# Fitting a nanobody to a tetratricopeptide repeat protein

How does a binder cover oily side chains without stranding the charges beside them? That is the problem posed by this tetratricopeptide repeat-containing protein from Desulfovibrionaceae, whose helical surface mixes leucine and phenylalanine with lysine, arginine and aspartate.

The target: MCKLGKAWELNREGMQACNNGDFRKAEDNLKAAIGMSQCKSKKIHRATLHNNLAVVLQMSGKVDEAVHAYDLAIGFLNPDHKGQAALIERFESKRDALKQKLAA

The starting nanobody: QVQLQESGGGLVQAGGSLRLSCAASGSTGGIYQMDWDRQAPGKQRELVATIFWDGFAFYADSVKGRFTISRDNAKNTVYLQMNSLKPEDTAVYYCNALVLRNRYNAEDYWGQGTQVTVSS

Every structure and binding outcome here is predicted from a modeled interface, not measured. Each step mutates the template, the best nanobody so far. Numbering runs sequentially along each chain, without an antibody scheme.

## The CDR3 loop

What does leucine 98 to alanine do to a position resting on target Leu72 and Phe76? Predicted affinity falls sharply, and no reliable pose emerges. Alanine is probably too short to cover this oily pair.

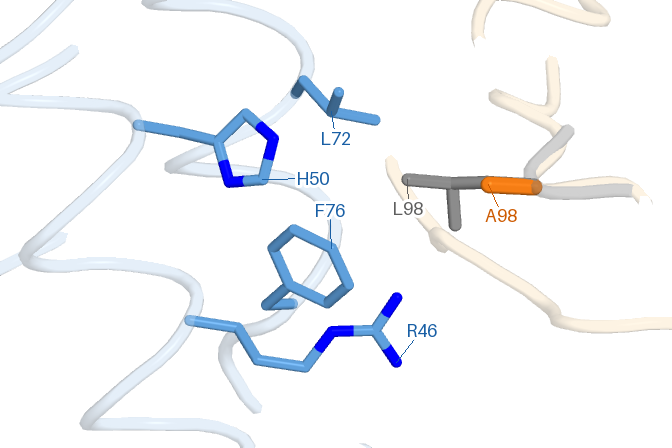
Leucine 98 to alanine, overlaid on the template pose, with the old side chain gray, the new one orange and target residues, including Leu72 and Phe76, blue. Here and below, any dashes link polar atoms that lie close in one sampled model; only those that persist from model to model count as bonds in the text.

Can leucine 98 to glutamine serve the same two target residues? Predicted affinity is far lower, with the binder's placement uncertain. Glutamine has the length, but its amide likely suits a hydrophobic patch poorly.

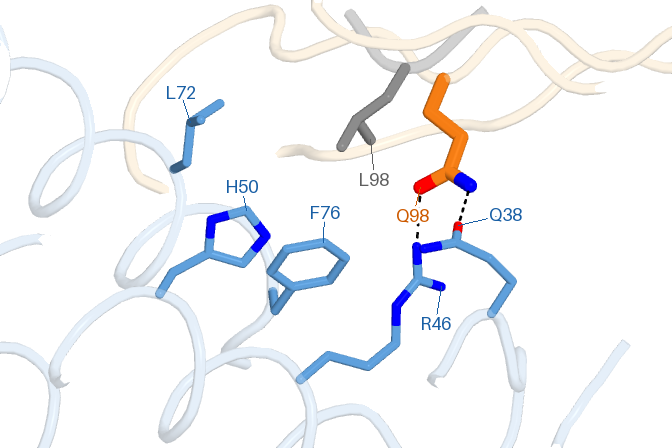
Leucine 98 to glutamine, near target His50, Leu72 and Phe76.

What about asparagine 96 to tryptophan with alanine 106 to valine? Asn96 touches target Lys40, while Ala106 lies against target Gly75 and Phe76, sharing a backbone hydrogen bond with the glycine. The predicted effect is strongly negative. No convincing complex forms, and either larger side chain could be crowding the interface.

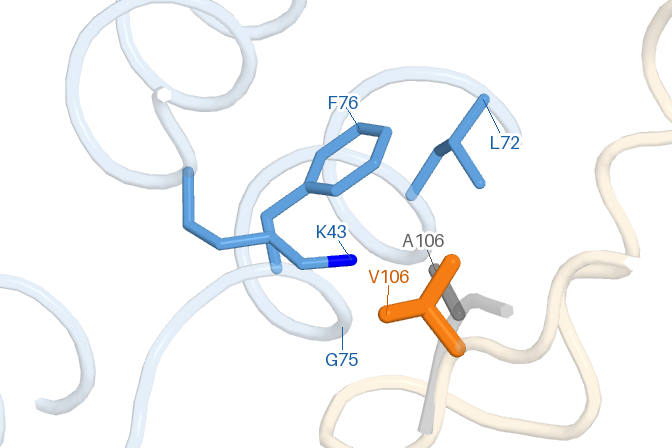
Alanine 106 to valine, overlaid on the template pose by target Gly75 and Phe76.

How does tyrosine 104 to arginine fare, given that the tyrosine contacts target Ile74 and hydrogen-bonds to target Glu92? Predicted affinity rises sharply, and this becomes the template. The arginine only grazes target Gly75, so its contacts do not explain the gain.

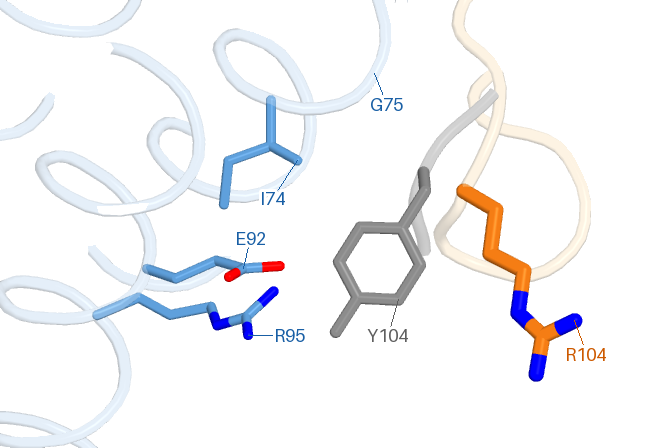
Tyrosine 104 to arginine, with target Ile74, Gly75, Glu92 and Arg95.

## Charged and oily contacts in CDR2 and CDR3

What happens with aspartate 54 to tyrosine, where the acid forms a salt bridge to target Lys31? Predicted affinity falls. In a shifted pose, the tyrosine hydrogen-bonds to target His50 and meets target Leu53, His68 and Leu72, among others. Binder Asp35 also loses its bridge to target Lys40, suggesting that the new packing does not repay the lost charge pairs.

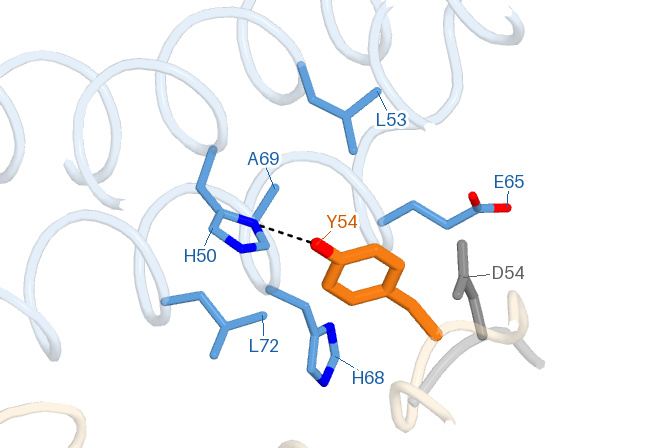
Aspartate 54 to tyrosine near target His50, His68 and Leu72, with the old binder overlaid on the new pose.

How do leucine 98 to tryptophan and arginine 103 to tryptophan work together? Leu98 covers target Leu72 and Phe76, and Arg103 now pairs with target Asp71, close to the like charge of target Lys99. The combination is predicted to be highly deleterious, leaving no dependable pose. Excess bulk or the missing salt bridge could be responsible.

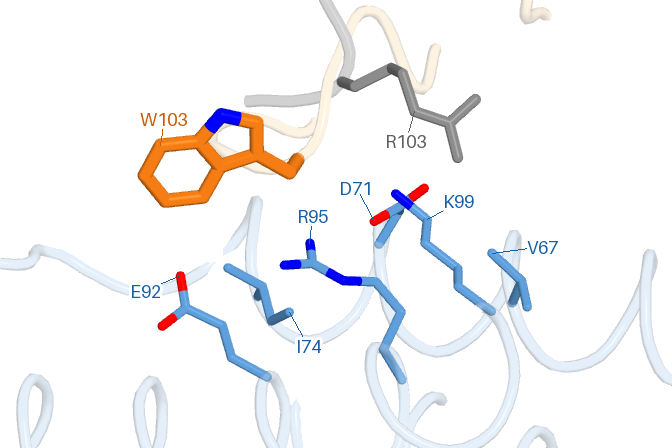
Arginine 103 to tryptophan, overlaid on the template pose near target Asp71, Arg95 and Lys99.

What comes of asparagine 96 to leucine plus leucine 100 to histidine? Asn96 meets target Lys40, and Leu100 lies across target Asp71 and Leu72. Predicted affinity falls steeply, and the binding geometry is unresolved. Each mutation changes polarity, so either may mismatch its surroundings.

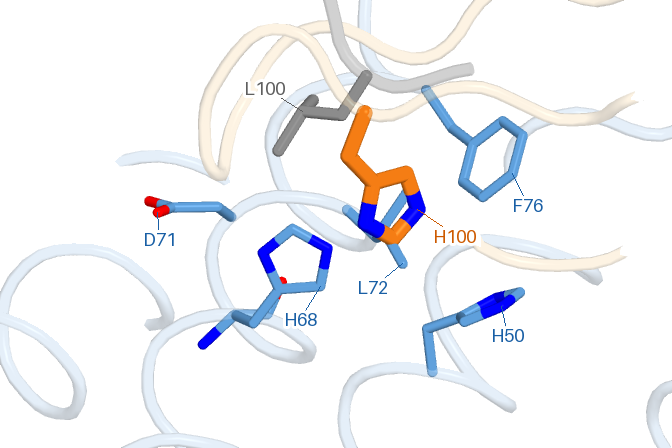
Leucine 100 to histidine, overlaid on the template pose beside target Asp71 and Leu72.

Do rings suit this loop, with leucine 100 to phenylalanine and aspartate 108 to tyrosine? Leu100 touches target Asp71 and Leu72, while Asp108 touches target Lys40 and salt-bridges to target Arg46. Predicted affinity is much lower. There is no trustworthy pose to inspect, but removing the acid is one plausible cost.

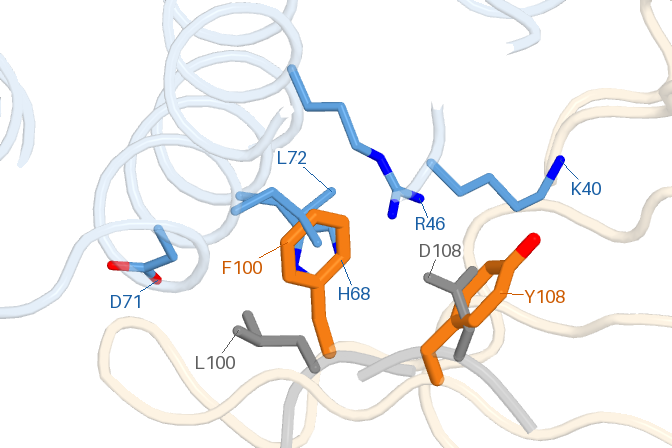
Leucine 100 to phenylalanine and aspartate 108 to tyrosine, overlaid on the template pose with target Lys40, Arg46, Asp71 and Leu72.

And if aspartate 108 to tyrosine comes with phenylalanine 56 to glycine, whose original ring leans on target Asp28 and Lys31? The predicted effect is again strongly negative, without a clear placement. Suspicion falls on the shared loss of Asp108, though removing the ring could also matter.

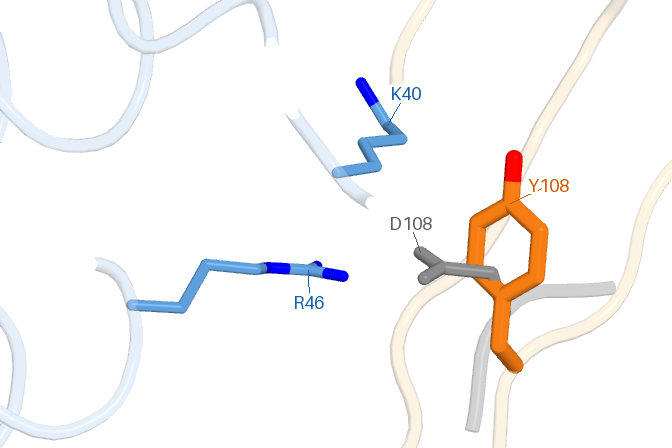
Aspartate 108 to tyrosine, overlaid on the template pose by target Lys40 and Arg46.

## Across the three loops

What follows from tyrosine 32 to leucine and tryptophan 53 to serine? Tyr32 contacts target His50, His68 and Leu72, and Trp53 contacts target Lys31 and Glu65. Predicted affinity is lower. The leucine no longer reaches target His50 and the serine finds no steady partner, so reduced packing may contribute.

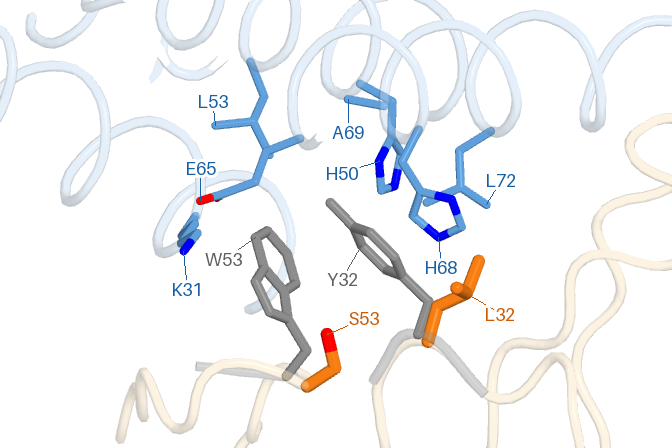
Tyrosine 32 to leucine and tryptophan 53 to serine, with target Lys31, His50, Glu65 and His68.

Suppose tyrosine 32 to leucine instead accompanies phenylalanine 58 to valine, at a position covering target Ala32, Gly35 and Met36? Predicted affinity falls a long way, and the pose becomes doubtful. Trimming both aromatic residues at once may remove too much support.

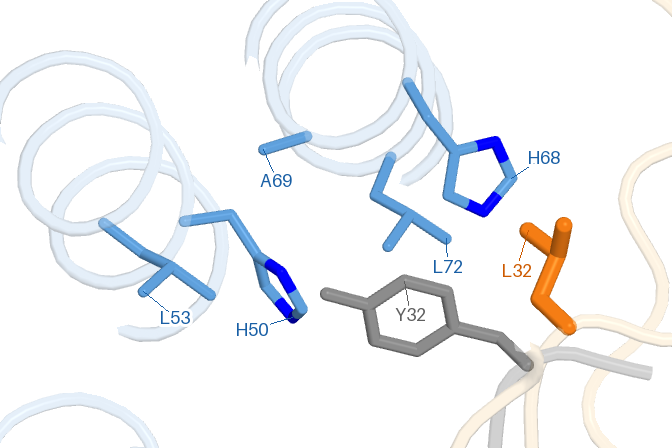
Tyrosine 32 to leucine, near target His50, His68 and Leu72.

How does the patch around target Asp71, Leu72 and Phe76 respond when its partners change, leucine 98 to asparagine and leucine 100 to proline? The pair is predicted to be severely deleterious, with no credible docking. Asparagine probably brings unwelcome polarity, and proline may distort the loop.

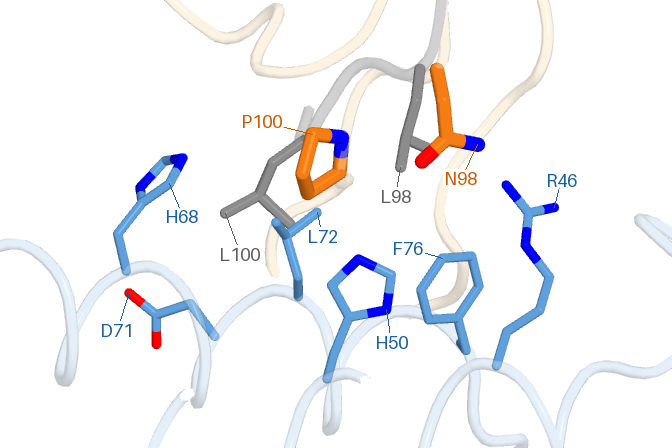
Leucine 98 to asparagine and leucine 100 to proline, overlaid on the template pose with target Asp71, Leu72 and Phe76.

What does phenylalanine 58 to valine do alongside asparagine 105 to tyrosine? Phe58 covers target Ala32, Gly35 and Met36, whereas Asn105 just brushes target Gly75. Predicted affinity rises, and both mutations enter the template. Valine still reaches target Ala32 and Met36, and the tyrosine remains peripheral. The ring at 58 appears dispensable here, but the contacts credit neither mutation with the gain.

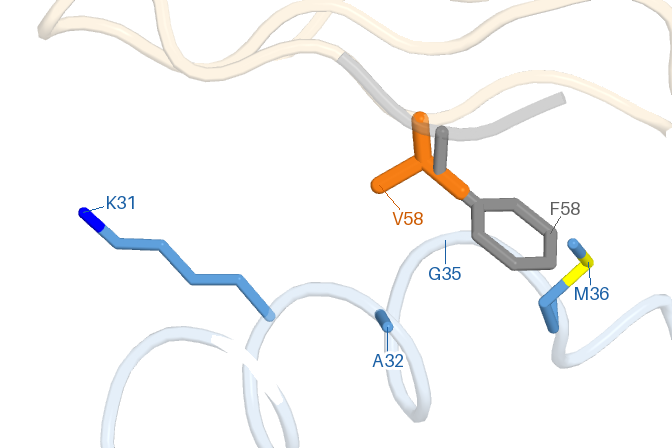
Phenylalanine 58 to valine, beside target Ala32, Gly35 and Met36.

How does the template take leucine 100 to methionine with alanine 106 to methionine? The leucine sits on target Asp71 and Leu72, the alanine against target Gly75 and Phe76. The predicted effect is large and negative, and no pose is well supported. A long side chain at 106 may hold the two backbones apart.

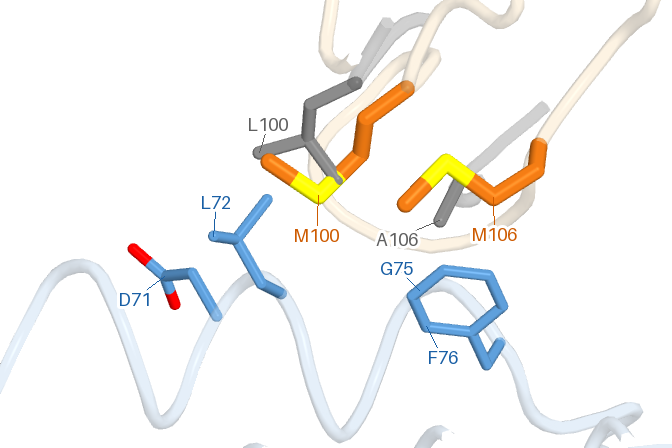
Leucine 100 to methionine and alanine 106 to methionine, with target Asp71, Leu72, Gly75 and Phe76.

What about arginine 104 to tryptophan, now that the template's arginine hydrogen-bonds to the backbone of target Ile74 and Leu77? Predicted affinity is far lower, and the binder cannot be placed reliably. This spot may prefer a flexible hydrogen-bond donor to a rigid ring.

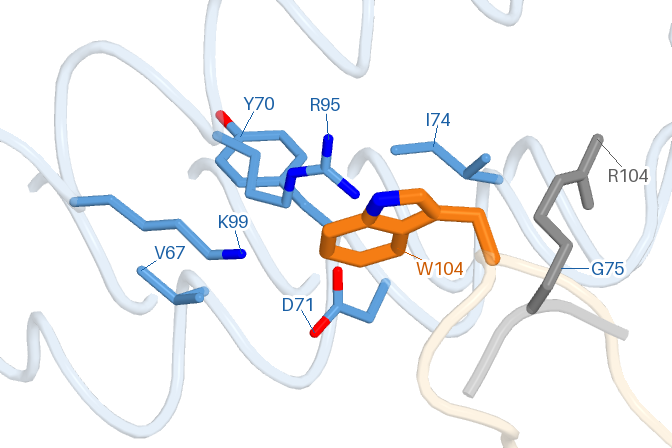
Arginine 104 to tryptophan, overlaid on the template pose near target Asp71, Ile74 and Gly75.

Where do glutamine 33 to leucine and tryptophan 53 to arginine lead? Gln33 skims target Ile34 and His50, while Trp53 rests on target Lys31 and Glu65. The predicted effect is positive, and both are carried forward. Leucine makes only glancing contact with target Ile34, and arginine has no consistent partner. Binder Thr50 gains a hydrogen bond to the backbone of target Gly35, so the benefit may be indirect.

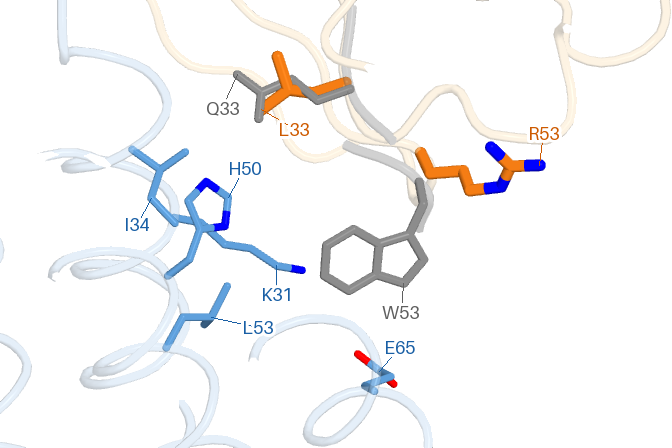
Glutamine 33 to leucine and tryptophan 53 to arginine, with target Lys31, Ile34, His50 and Glu65.

Does leucine 33 to methionine matter, given that light touch on target Ile34? It is predicted to be roughly neutral, so leucine stays. Methionine settles against target Ile34 and binder Phe52 reaches target Gly35, but ordering a flexible side chain may offset the extra contact.

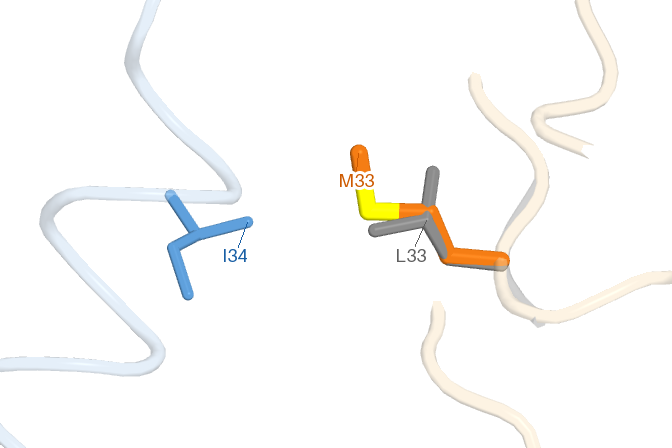
Leucine 33 to methionine, beside target Ile34.

## Polar contacts in CDR2 and CDR3

What results from threonine 50 to glutamine with alanine 106 to isoleucine, when the originals hydrogen-bond to the target backbone at Gly35 and Gly75, respectively? Predicted affinity falls substantially. Glutamine keeps its bond, while isoleucine still packs but loses the backbone link. The bridge from binder Asp35 to target Lys40 also disappears. Bulk at 106 is again a plausible cause, though never isolated.

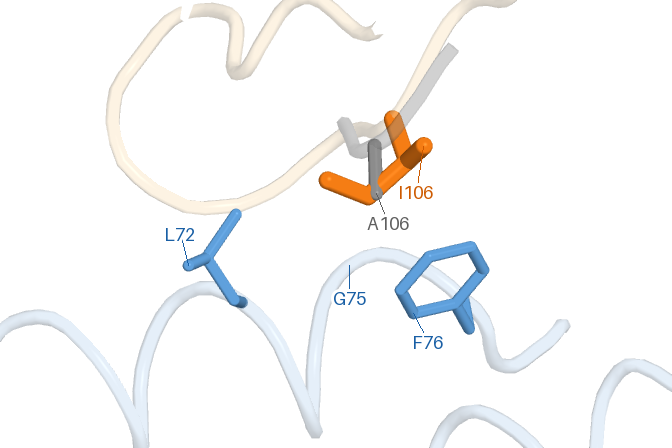
Alanine 106 to isoleucine, with target Leu72, Gly75 and Phe76.

How do aspartate 54 to glutamine and arginine 104 to valine fare? Asp54 pairs with target Lys31, and Arg104 now lies loosely near target Ile74, Leu77 and their neighbors. Predicted affinity is much lower. In a different pose, the glutamine grazes target Gly83 and the valine's backbone hydrogen-bonds to target Asn51 and Lys94. Losing one or both charges may destabilize the original arrangement.

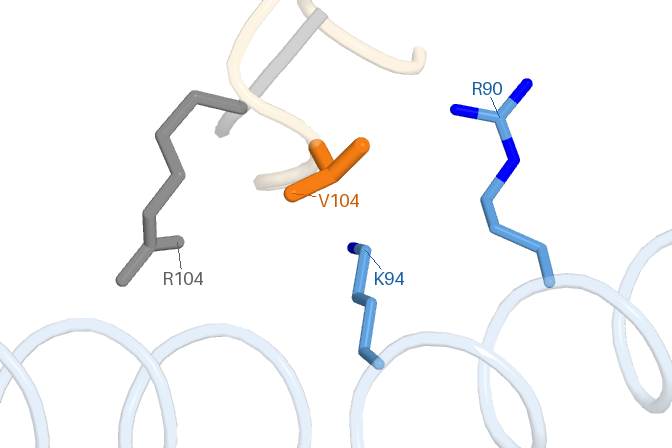
Arginine 104 to valine near target Arg90 and Lys94, with the old binder overlaid on the new pose.

## The whole interface

The best design combines tyrosine 104 to arginine, phenylalanine 58 to valine, asparagine 105 to tyrosine, glutamine 33 to leucine and tryptophan 53 to arginine. Its predicted affinity is far higher than the starting nanobody's, and its interface is modeled with confidence.

Its sequence: QVQLQESGGGLVQAGGSLRLSCAASGSTGGIYLMDWDRQAPGKQRELVATIFRDGFAVYADSVKGRFTISRDNAKNTVYLQMNSLKPEDTAVYYCNALVLRNRRYAEDYWGQGTQVTVSS

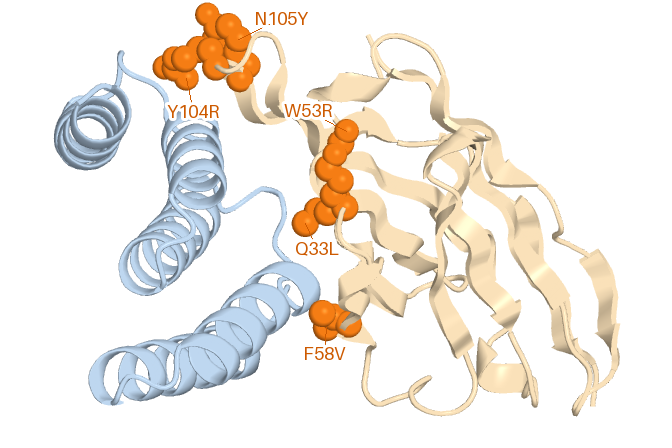
The final complex, with the target pale blue, the binder pale orange and side chains that differ from the start as orange spheres.

The predictions favor a binder that covers target Leu72 and Phe76 with medium-sized hydrophobic side chains. The evidence is direct for binder Leu98, while Leu100 changes only in paired mutations. Beside them, a small residue at 106 appears to preserve the backbone hydrogen bond to target Gly75. Arginine is the preferred residue among those tried at 104, although its contacts vary between models.

Around that patch, the favored designs answer positive charges with acids: binder Asp35, Asp54 and Asp108 meet target Lys40, Lys31 and Arg46, respectively. They also retain aromatic packing from binder Tyr32, Phe52 and Phe56, while positions 33, 53, 58 and 105 offer some room for change.

The predictions argue against shrinking Leu98 or making it polar and, less directly, against enlarging Ala106 or trading salt bridges for bulky rings.